Mutating an antibody Fv against a GIY-YIG domain protein

The surface this antibody covers lies on a GIY-YIG domain-containing protein from Bradyrhizobium. It is built mainly from two helical stretches, with neighbouring loops and strands, and it mixes hydrophobic side chains with polar and positively charged ones.

Target sequence: MRGEPKAVKAKFGQLIRSPMVQFPNAGERLDVPRLQGVYIIYDPKGRVAHVGRTVRGKRGLHQRLSNHMQGKSSFVAKALDGKGSVLRGRYKYRFIEIKGNRLRAFLEAFAIGQLCPDHIGDGALLSE

Starting Fv: VH: EVQLLESGGGVVQPGGSLRLSCAASGFTFSSYAMNWVRQAPGRGLEWVSAISTSGGSIYYADSVKGRFTISRDNSKNTLYLQMNSLRAEDTAVYYCAKDTQPNSEDLTEQVFDYWGQGTLVTVSS VL: DIVMTQSPLSLPVTPGEPASISCRSSQSLKILGSLSALDWYLQKPGQSPQLLIYLAFVQYSGVPDRFSGSGSGTDFTLKISRVEAEDVGVYYCMQSVRLPITFGQGTRLEIK

Predicted complex (target, then binder):
């Protein structure tokens, strides 16, 4: 057994148990590492709005979540009418660092299937 | 490296009192909800009480409400259980257990990743 | 209160053979999406309980691959693909979706 299914499940467990962080209020800075990873976005009612991964950005999770707040993503375009500022002070996220491209893709796919987010998009492939 | 050490068990008469302690080390104690779980001799596990990170949320099993008080001292990394009006059916090994999820004030959806060794409480005349 | 019912309560097993333990809850343990918050613990003789499985199917760190969990909603299963001597003990399922937190009665696994 190559262990990839076990590794994905273990990382999913870690992701689901990671700290819940609120998006920064207006004027506050986003405090998230510039690392590659997978993240979950929750709406104000605690429902899973979006699951995503970093793909190509050198600033990793920081760049990806910043893009959402700036309205530069499929998720914000489709779910929030392009108004990324709606995330600030209202939505929450979780994340985990995953260095390997393959494991990030598998974990994102697995998490999407398990969490059934309201927005099912291809943000990583579309946001190139 | 994470350690939970219970103490304060012993033999006590019905109607008596005991105070249990659980000393924690190897993790940021103040960031996790804590629980007491007991096991009567030869019996299964019974959850007793939980306390949130700040102590702002507390819940008790019906069997101990009004008699037991859970508390924590985050400056001393210690969880407590004050047990009053003890009954024979309170005879058990008492474990402290740590939730895996950091920084939650919600006492639901806990998962106990570490347990202490337990301390025996015997209530007999 | 959510009642957790395990079967069998006693499970004699020949080493090397598979074992299966059932846990049923009186109410749904579903939380987010398709997830169910059902955990499995093992208490070996003379020891404290230890976490095996959480979220119904996620192995805790250091748990051997022969342990697996499945199920959703109200019906859950713990499987041991090949029982070893060190697997002897009492297995408990637990829910914490609603307070009070409740455990199943326990399943005592023994080598016959």
């Amino acid at each position: 057994m190559r262990g990839e299914p076990k590794a994905v499940k273990a990382k999913f467990g870690q992701l689901i148990r990671s700290p819940m962080v609120q998006f920064p209020n207006a004027g506050e800075r986003l405090d998230v590492p510039r690392l590659q990873g997978v993240y979950i976005i929750y709406d104000p009612k605690g429902r899973v709005a979006h699951v995503g991964r970093t793909v190509r950005g050198k600033r990793g999770l920081h760049q990806r979540l910043s893009n959402h707040m700036q309205g530069k993503s499929s998720f914000v375009a489709k779910a929030l009418d392009g108004k990324g500022s709606v995330l600030r002070g209202r939505y929450k996220y979780r994340f985990i660092e995953i260095k390997g491209n393959r494991l990030r893709a598998f974990l994102e796919a697995f998490a999407i299937g398990q969490l059934c987010p309201d927005h099912i998009g291809d943000g990583a492939l579309l946001s190139e | 490296e994470v350690q939970l050490l219970e103490s304060g068990g012993g033999v006590v008469q019905p109607g008596g009192s005991l105070r249990l302690s659980c000393a924690a080390s190897g993790f940021t104690f103040s960031s996790y909800a804590m629980n007491w779980v007991r096991q009567a001799p030869g019996r299964g596990l019974e959850w007793v009480s939980a306390i949130s990170t700040s102590g702002g949320s507390i819940y008790y099993a019906d069997s101990v409400k009004g008699r037991f008080t859970i508390s924590r001292d985050n400056s001393k990394n210690t969880l407590y259980l004050q047990m009053n009006s003890l009954r024979a059916e309170d005879t058990a090994v008492y474990y402290c257990a740590k939730d895996t999820q950091p920084n939650s004030e919600d006492l639901t959806e806990q998962v106990f990743d570490y347990w202490g060794q337990g301390t025996l409480v015997t209530v007999s005349s | 209160d959510i009642v957790m019912t395990q079967s069998p309560l006693s499970l004699p097993v020949t080493p090397g053979e598979p074992a299966s333990i059932s846990c049923r809850s009186s109410q749904s343990l579903k939380i987010l999406g398709s997830l169910s918050a059902l955990d499995w613990y093992l208490q070996k003789p003379g020891q404290s309980p230890q976490l095996l499985i959480y979220l119904a199917f996620v192995q805790y760190s250091g748990v051997p691959d022969r342990f697996s969990g499945s199920g959703s909603g109200t019906d859950f299963t713990l499987k041991i693909s090949r029982v070893e001597a060190e697997d002897v003990g009492v297995y408990y399922c637990m829910q914490s979706v609603r307070l009070p937190i409740t455990f199943g009665q326990g399943t005592r696994l023994e080598i016959k």

Numbering is sequential along each chain and follows no antibody scheme. Antibody residues are marked heavy or light, and the others are the target's. At the start, heavy CDR3 meets target Arg17 and Pro19, light CDR1 lies over Phe12, Val48, Gln114 and Leu115, and light CDR2 follows the helix from Lys9 to Ile16. All structures and outcomes here are computed, with no experiment behind them.

1. What happens with tyrosine in place of heavy Asp99 and asparagine in place of light Gly33? Predicted binding is far weaker. Heavy Asp99 forms a salt bridge with target Arg17, while light Gly33 only grazes Gln114 and Leu115. The mutant cannot be placed reliably on the target. Losing the charge pair is a plausible cause, though either mutation could contribute, and the starting design stays.

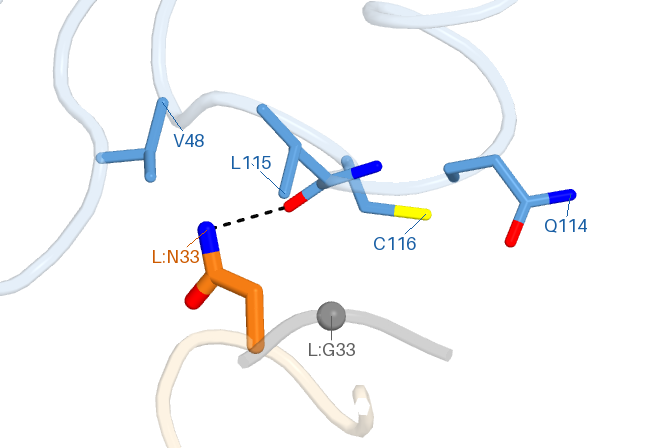
Asparagine in place of light Gly33 near target Val48, Gln114, Leu115 and Cys116, with the old residue gray, the new one orange and the target blue. These views use one predicted model apiece and draw its polar contacts as dashes; some don't hold up in repeat predictions, and the text doesn't count them.

2. How about asparagine in place of heavy Asp99, with alanine in place of light Leu32? The modelled interface deteriorates sharply, and neither mutation is kept. Asparagine has roughly the shape of aspartate without the charge that attracts target Arg17, and alanine lacks most of the side chain that rests against Val48 and Leu115. No dependable complex emerges to show which loss matters more.

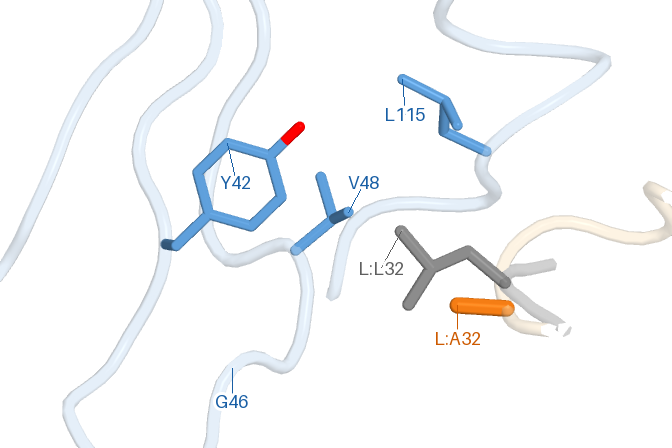
Alanine in place of light Leu32, beside target Tyr42, Gly46, Val48 and Leu115.

3. What do you expect from lysine in place of heavy Pro102 and tyrosine in place of light Leu32? Predicted affinity is higher, and this becomes the best design so far. The tyrosine keeps leucine's contacts with target Val48 and Leu115, leans against Tyr42, and hydrogen bonds to Tyr42 and Arg94. The lysine largely gives up proline's contact with Pro19, while light Tyr54 gains contact with Arg17. A ring tipped with a hydroxyl seems suited to a hydrophobic patch with a polar rim, but the gain belongs to the pair.

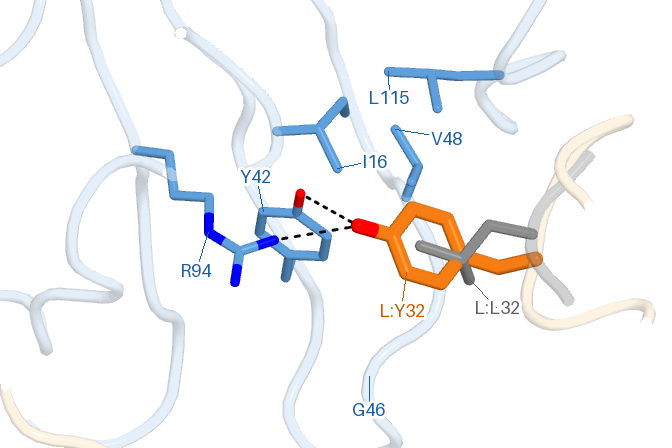
Tyrosine in place of light Leu32, among target Tyr42, Val48, Arg94 and Leu115.

4. What follows from arginine in place of heavy Glu109 and phenylalanine in place of light Tyr60? Predicted binding is about the same, so the mutant is set aside. Both glutamate and arginine make a backbone hydrogen bond with target Arg17, which may explain why the charge reversal is tolerated. Neither ring at light 60 touches the target consistently. Light Tyr32 loses its hydrogen bonds to Tyr42 and Arg94, and light Ser34 loses one to Gln114, at no evident net cost.

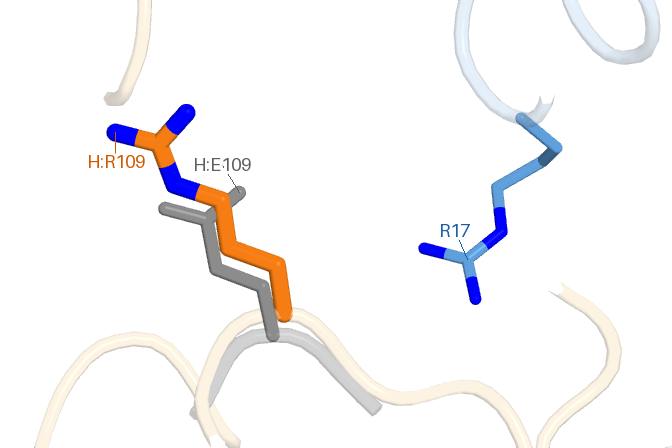
Arginine in place of heavy Glu109, next to target Arg17.

5. Suppose we have tyrosine in place of light Leu35 and isoleucine in place of light Leu55: what then? The pair is predicted to impair binding severely and is dropped. Light Leu35 nestles among target Phe12, Ile16 and Leu115, and light Leu55 rests on Ile16. A larger, more polar ring or a shifted branch might disturb this hydrophobic fit, but the mutant's placement is too uncertain to tell.

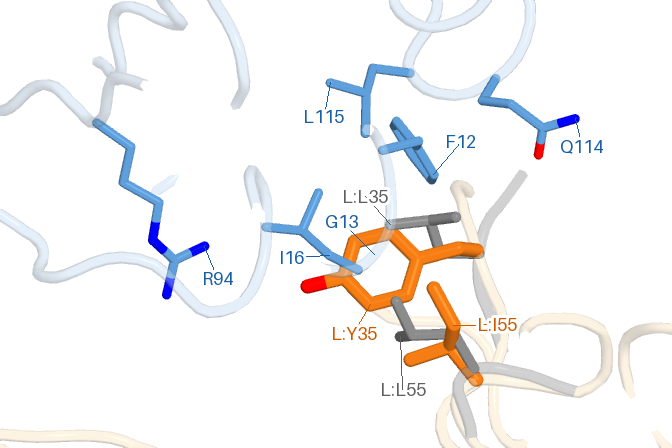
Tyrosine in place of light Leu35 and isoleucine in place of light Leu55, with target Phe12, Ile16, Gln114 and Leu115.

6. How does the antibody fare with glutamate in place of heavy Lys102 and methionine in place of light Leu55? Predicted affinity is much lower, and the best design so far stands. The lysine only brushes target Pro19, whereas the leucine lies against Ile16. With no trustworthy structure for the mutant, the contacts do not explain so large a loss.

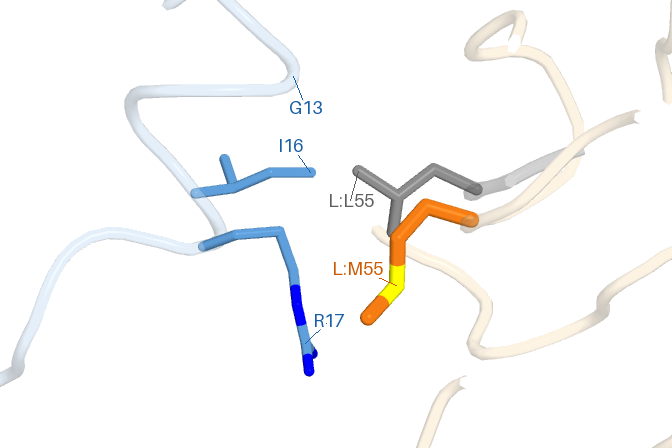
Methionine in place of light Leu55, near target Gly13, Ile16 and Arg17.

7. What comes of aspartate in place of heavy Thr100 and histidine in place of light Ser34? The modelled interface improves, and both mutations are carried forward. Where threonine hardly reaches target Arg17, aspartate lies against it and forms a salt bridge. Histidine keeps the backbone-to-backbone hydrogen bond with Gln114 but loses serine's other bonds to that residue, and light Tyr32 loses its bond to Tyr42. The new charge pair is the likelier source of the gain, although this mutant does not isolate it.

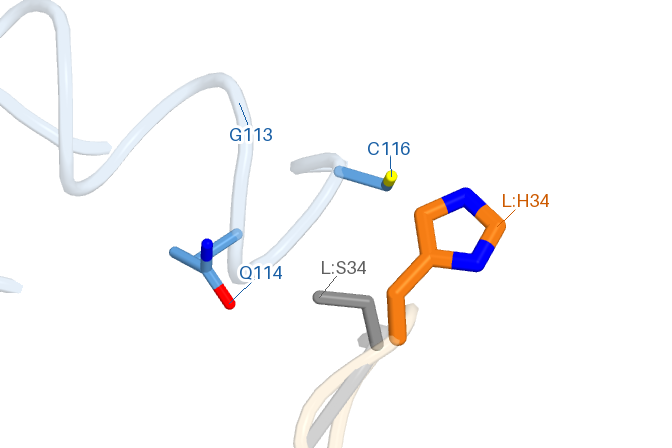
Histidine in place of light Ser34, beside target Gly113, Gln114 and Cys116.

8. And with leucine in place of light Phe57 and threonine in place of light Val58? Predicted binding is much weaker, so both are discarded. The phenylalanine spans the two helices, touching target Lys9, Phe12, Phe110 and Gln114, and the valine sits over Gly13. The mutant finds no convincing position. Leucine may cover too little of that surface, or threonine may bring a hydroxyl into a nonpolar contact.

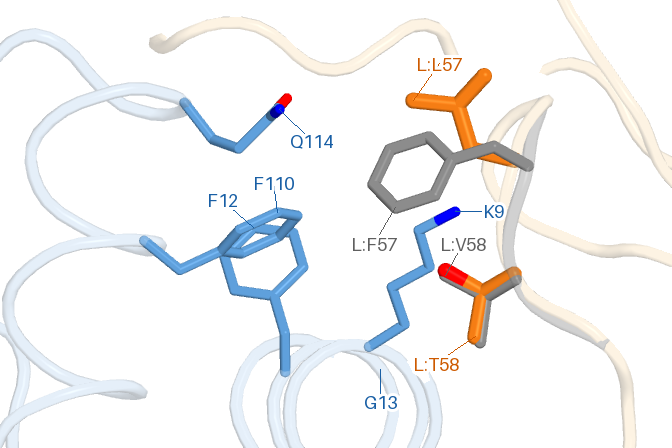
Leucine in place of light Phe57 and threonine in place of light Val58, laid onto the earlier design's pose by target Lys9, Phe12, Gly13, Phe110 and Gln114.

9. What does tryptophan in place of heavy Asp100 do? It is predicted to impair binding, and the aspartate stays. The tryptophan still lies against target Arg17, but the salt bridge is gone. Because nothing else is mutated, we can reasonably infer that a small acid serves this position better than a broad aromatic face.

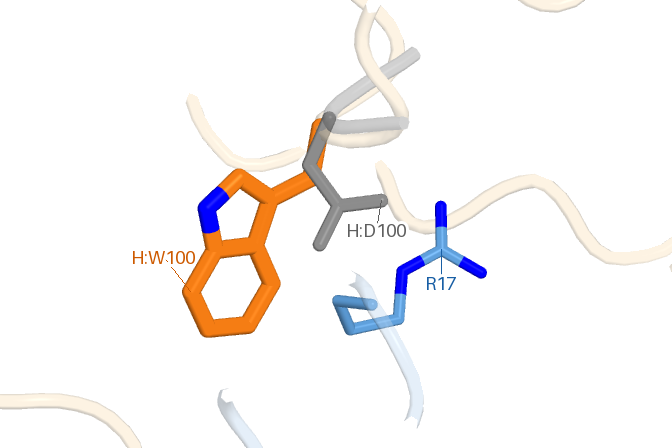
Tryptophan in place of heavy Asp100, with target Arg17.

10. Where do arginine in place of heavy Gln110 and tryptophan in place of light Tyr32 take us? The modelled interface deteriorates greatly, and neither is adopted. The glutamine only skims target Arg17, and its replacement brings a positive charge close to that positive side chain. The tryptophan touches Arg47, abandoning tyrosine's contacts with Tyr42, Val48 and Leu115. Although light Leu35 gains contact with Gln114, repulsion and the vacated patch could each account for the decline.

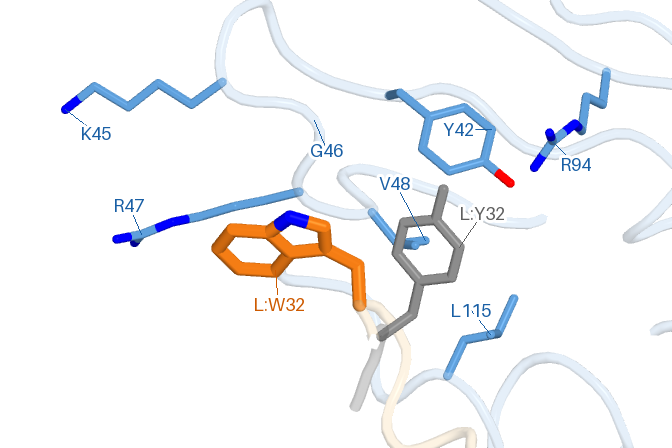
Tryptophan in place of light Tyr32, with target Tyr42, Arg47, Val48 and Leu115.

11. What would you guess for histidine in place of light Val58? Predicted affinity is far lower, so the valine remains. It lies over target Gly13, where the lack of a side chain lets the antibody come very close to the helix. A larger, polar ring probably fits that space poorly, though there is no reliable model of the mutant complex to confirm it.

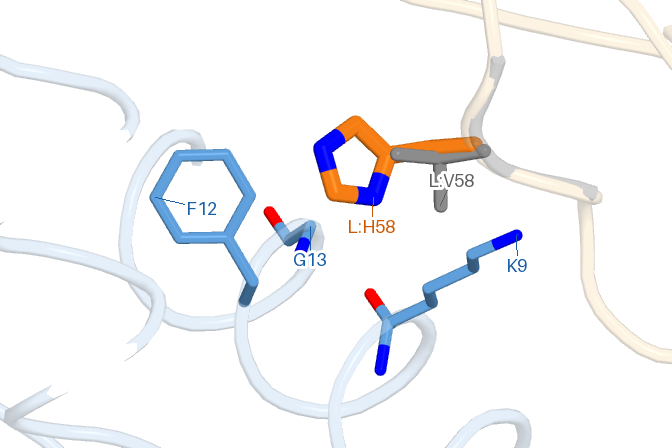
Histidine in place of light Val58, laid onto the earlier design's pose near target Lys9, Phe12 and Gly13.

12. How do glutamate in place of heavy Asp100 and tryptophan in place of light Tyr54 play out? Together they make predicted binding far weaker, and both are left behind. The aspartate pairs with target Arg17, and the tyrosine touches Gly13 and Arg17. Each mutation keeps the chemical class while adding size, so crowding is a reasonable guess. However, the mutant has no settled arrangement on the target, and neither mutation can be singled out.

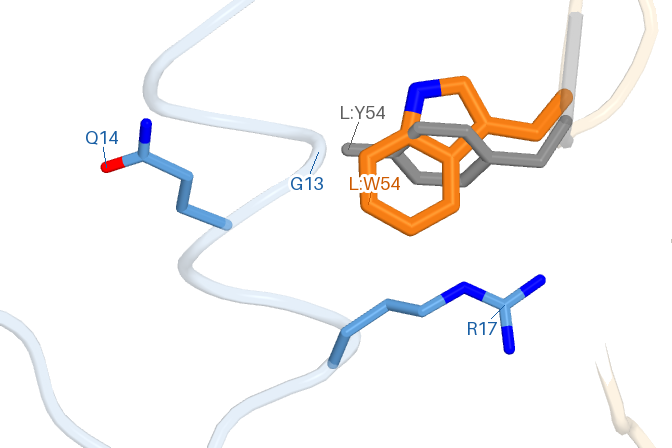
Tryptophan in place of light Tyr54, beside target Gly13, Gln14 and Arg17.

13. What about tyrosine in place of heavy Asp99, this time alone? The modelled interface deteriorates steeply, and the mutation is rejected. Tyrosine cannot replace the salt bridge to target Arg17, and the antibody no longer docks with any certainty, even with heavy Asp100 next door. This suggests that the neighbouring acid cannot stand in for heavy Asp99, and that this mutation could be enough to explain the first mutant.

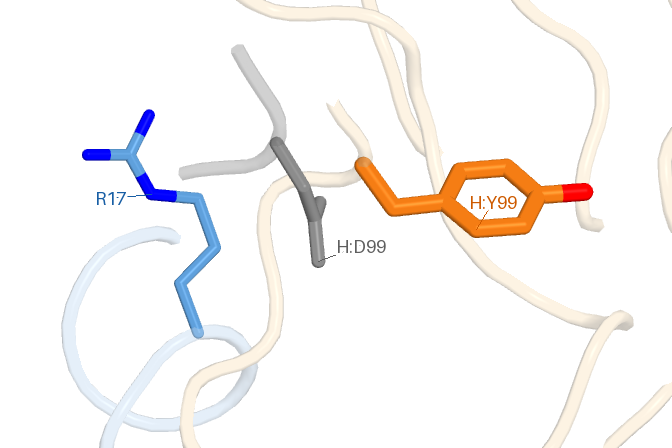
Tyrosine in place of heavy Asp99, near target Arg17.

14. What is the effect of valine in place of light Leu55? Predicted affinity is essentially unchanged, and the best design so far keeps its leucine. Valine still reaches target Ile16, so a smaller hydrophobic side chain appears sufficient. Elsewhere, light Tyr32 gains contact with Gly46 and light Gln59 hydrogen bonds to Lys9, without a clear net benefit.

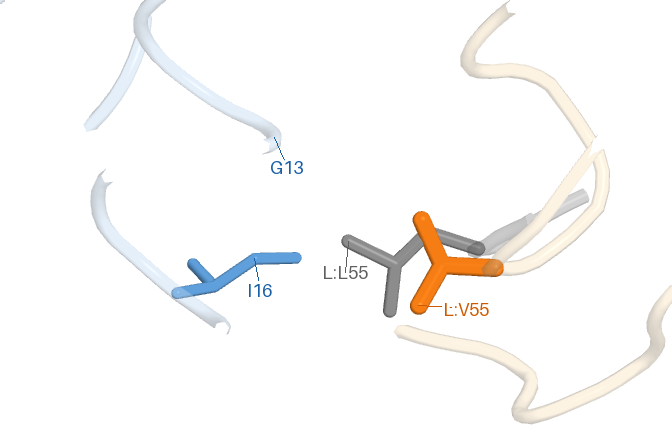
Valine in place of light Leu55, next to target Gly13 and Ile16.

15. How does methionine in place of light His34 compare? Predicted binding is stronger, making this the best design so far. Methionine preserves the backbone-to-backbone hydrogen bond with target Gln114, and its neighbour, light Leu35, now makes such a bond with Gln114 too. The new side chain shows no added contact of its own, so it may act indirectly, letting the loop settle against the end of the helix.

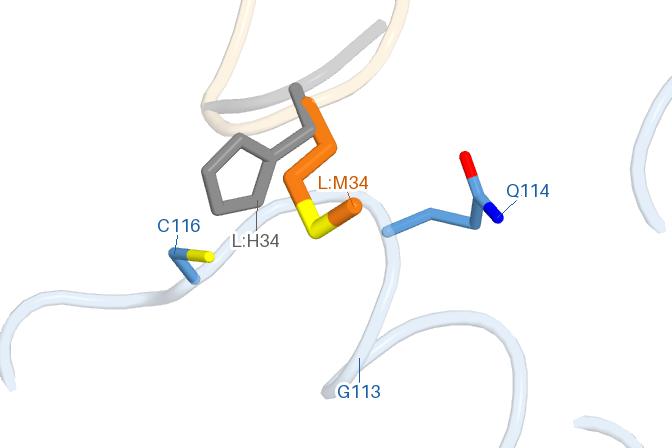
Methionine in place of light His34, by target Gly113, Gln114 and Cys116.

16. What happens with isoleucine in place of light Tyr32 and serine in place of light Gly33? Predicted affinity is lower, and the pair is not kept. Isoleucine holds on to target Val48 but loses Tyr42 and Leu115. Serine, unlike the glancing glycine, rests against Leu115 and Cys116 and hydrogen bonds to the Leu115 backbone. Light Met34 gains contact with Gln114, while light Leu35 loses its backbone bond there. The new contacts apparently fail to repay the lost ones.

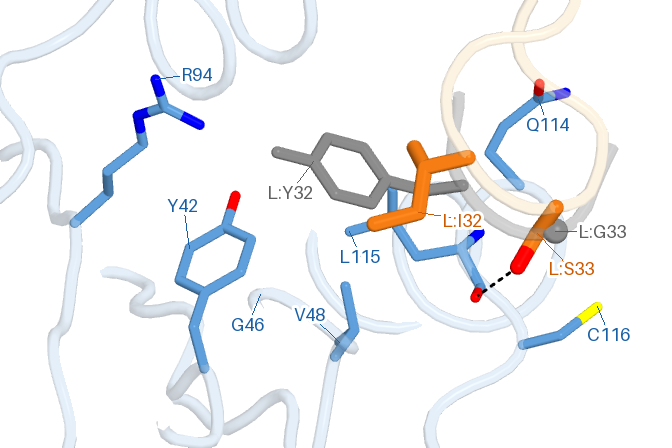
Isoleucine in place of light Tyr32 and serine in place of light Gly33, with target Tyr42, Val48, Gln114, Leu115 and Cys116.

The best design overall is mutant 15, which differs from the start by heavy Asp100, heavy Lys102, light Tyr32 and light Met34. Its predicted binding is far stronger than the starting design's, and its interface is modelled with confidence.

Final Fv: VH: EVQLLESGGGVVQPGGSLRLSCAASGFTFSSYAMNWVRQAPGRGLEWVSAISTSGGSIYYADSVKGRFTISRDNSKNTLYLQMNSLRAEDTAVYYCAKDDQKNSEDLTEQVFDYWGQGTLVTVSS VL: DIVMTQSPLSLPVTPGEPASISCRSSQSLKIYGMLSALDWYLQKPGQSPQLLIYLAFVQYSGVPDRFSGSGSGTDFTLKISRVEAEDVGVYYCMQSVRLPITFGQGTRLEIK

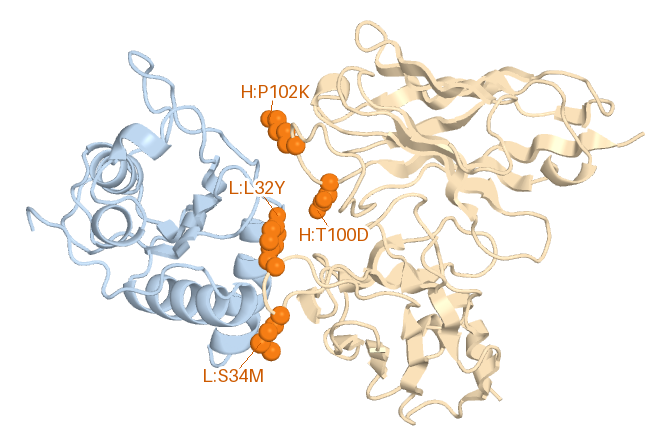
The whole final complex, with the target pale blue, the antibody pale orange and the side chains that differ from the start as orange spheres.

What, then, does this target want from a binder? Around target Arg17, the predictions favor short acidic side chains at heavy 99 and 100, supported by heavy Gln101, heavy Val111, light Tyr54 and a backbone hydrogen bond involving heavy Glu109. An aromatic replacement for either aspartate weakens predicted binding, especially at heavy 99. A positive charge at heavy 110 is also suspect, though it appears only in a double mutant.

Along the helices, the predictions favor closely fitting hydrophobic residues: light Leu35 on target Phe12 and Ile16, leucine or valine at light 55, light Phe57 across both helices, and a compact valine at light 58 over Gly13, where histidine is one to avoid. Tyrosine at light 32 covers target Tyr42, Val48 and Leu115 more fully than the alternatives modelled, although the evidence for light 32, 35 and 57 comes only from paired mutations. At target Gln114, the predictions favor backbone hydrogen bonds from light 34 and 35, with methionine preferred to histidine at light 34.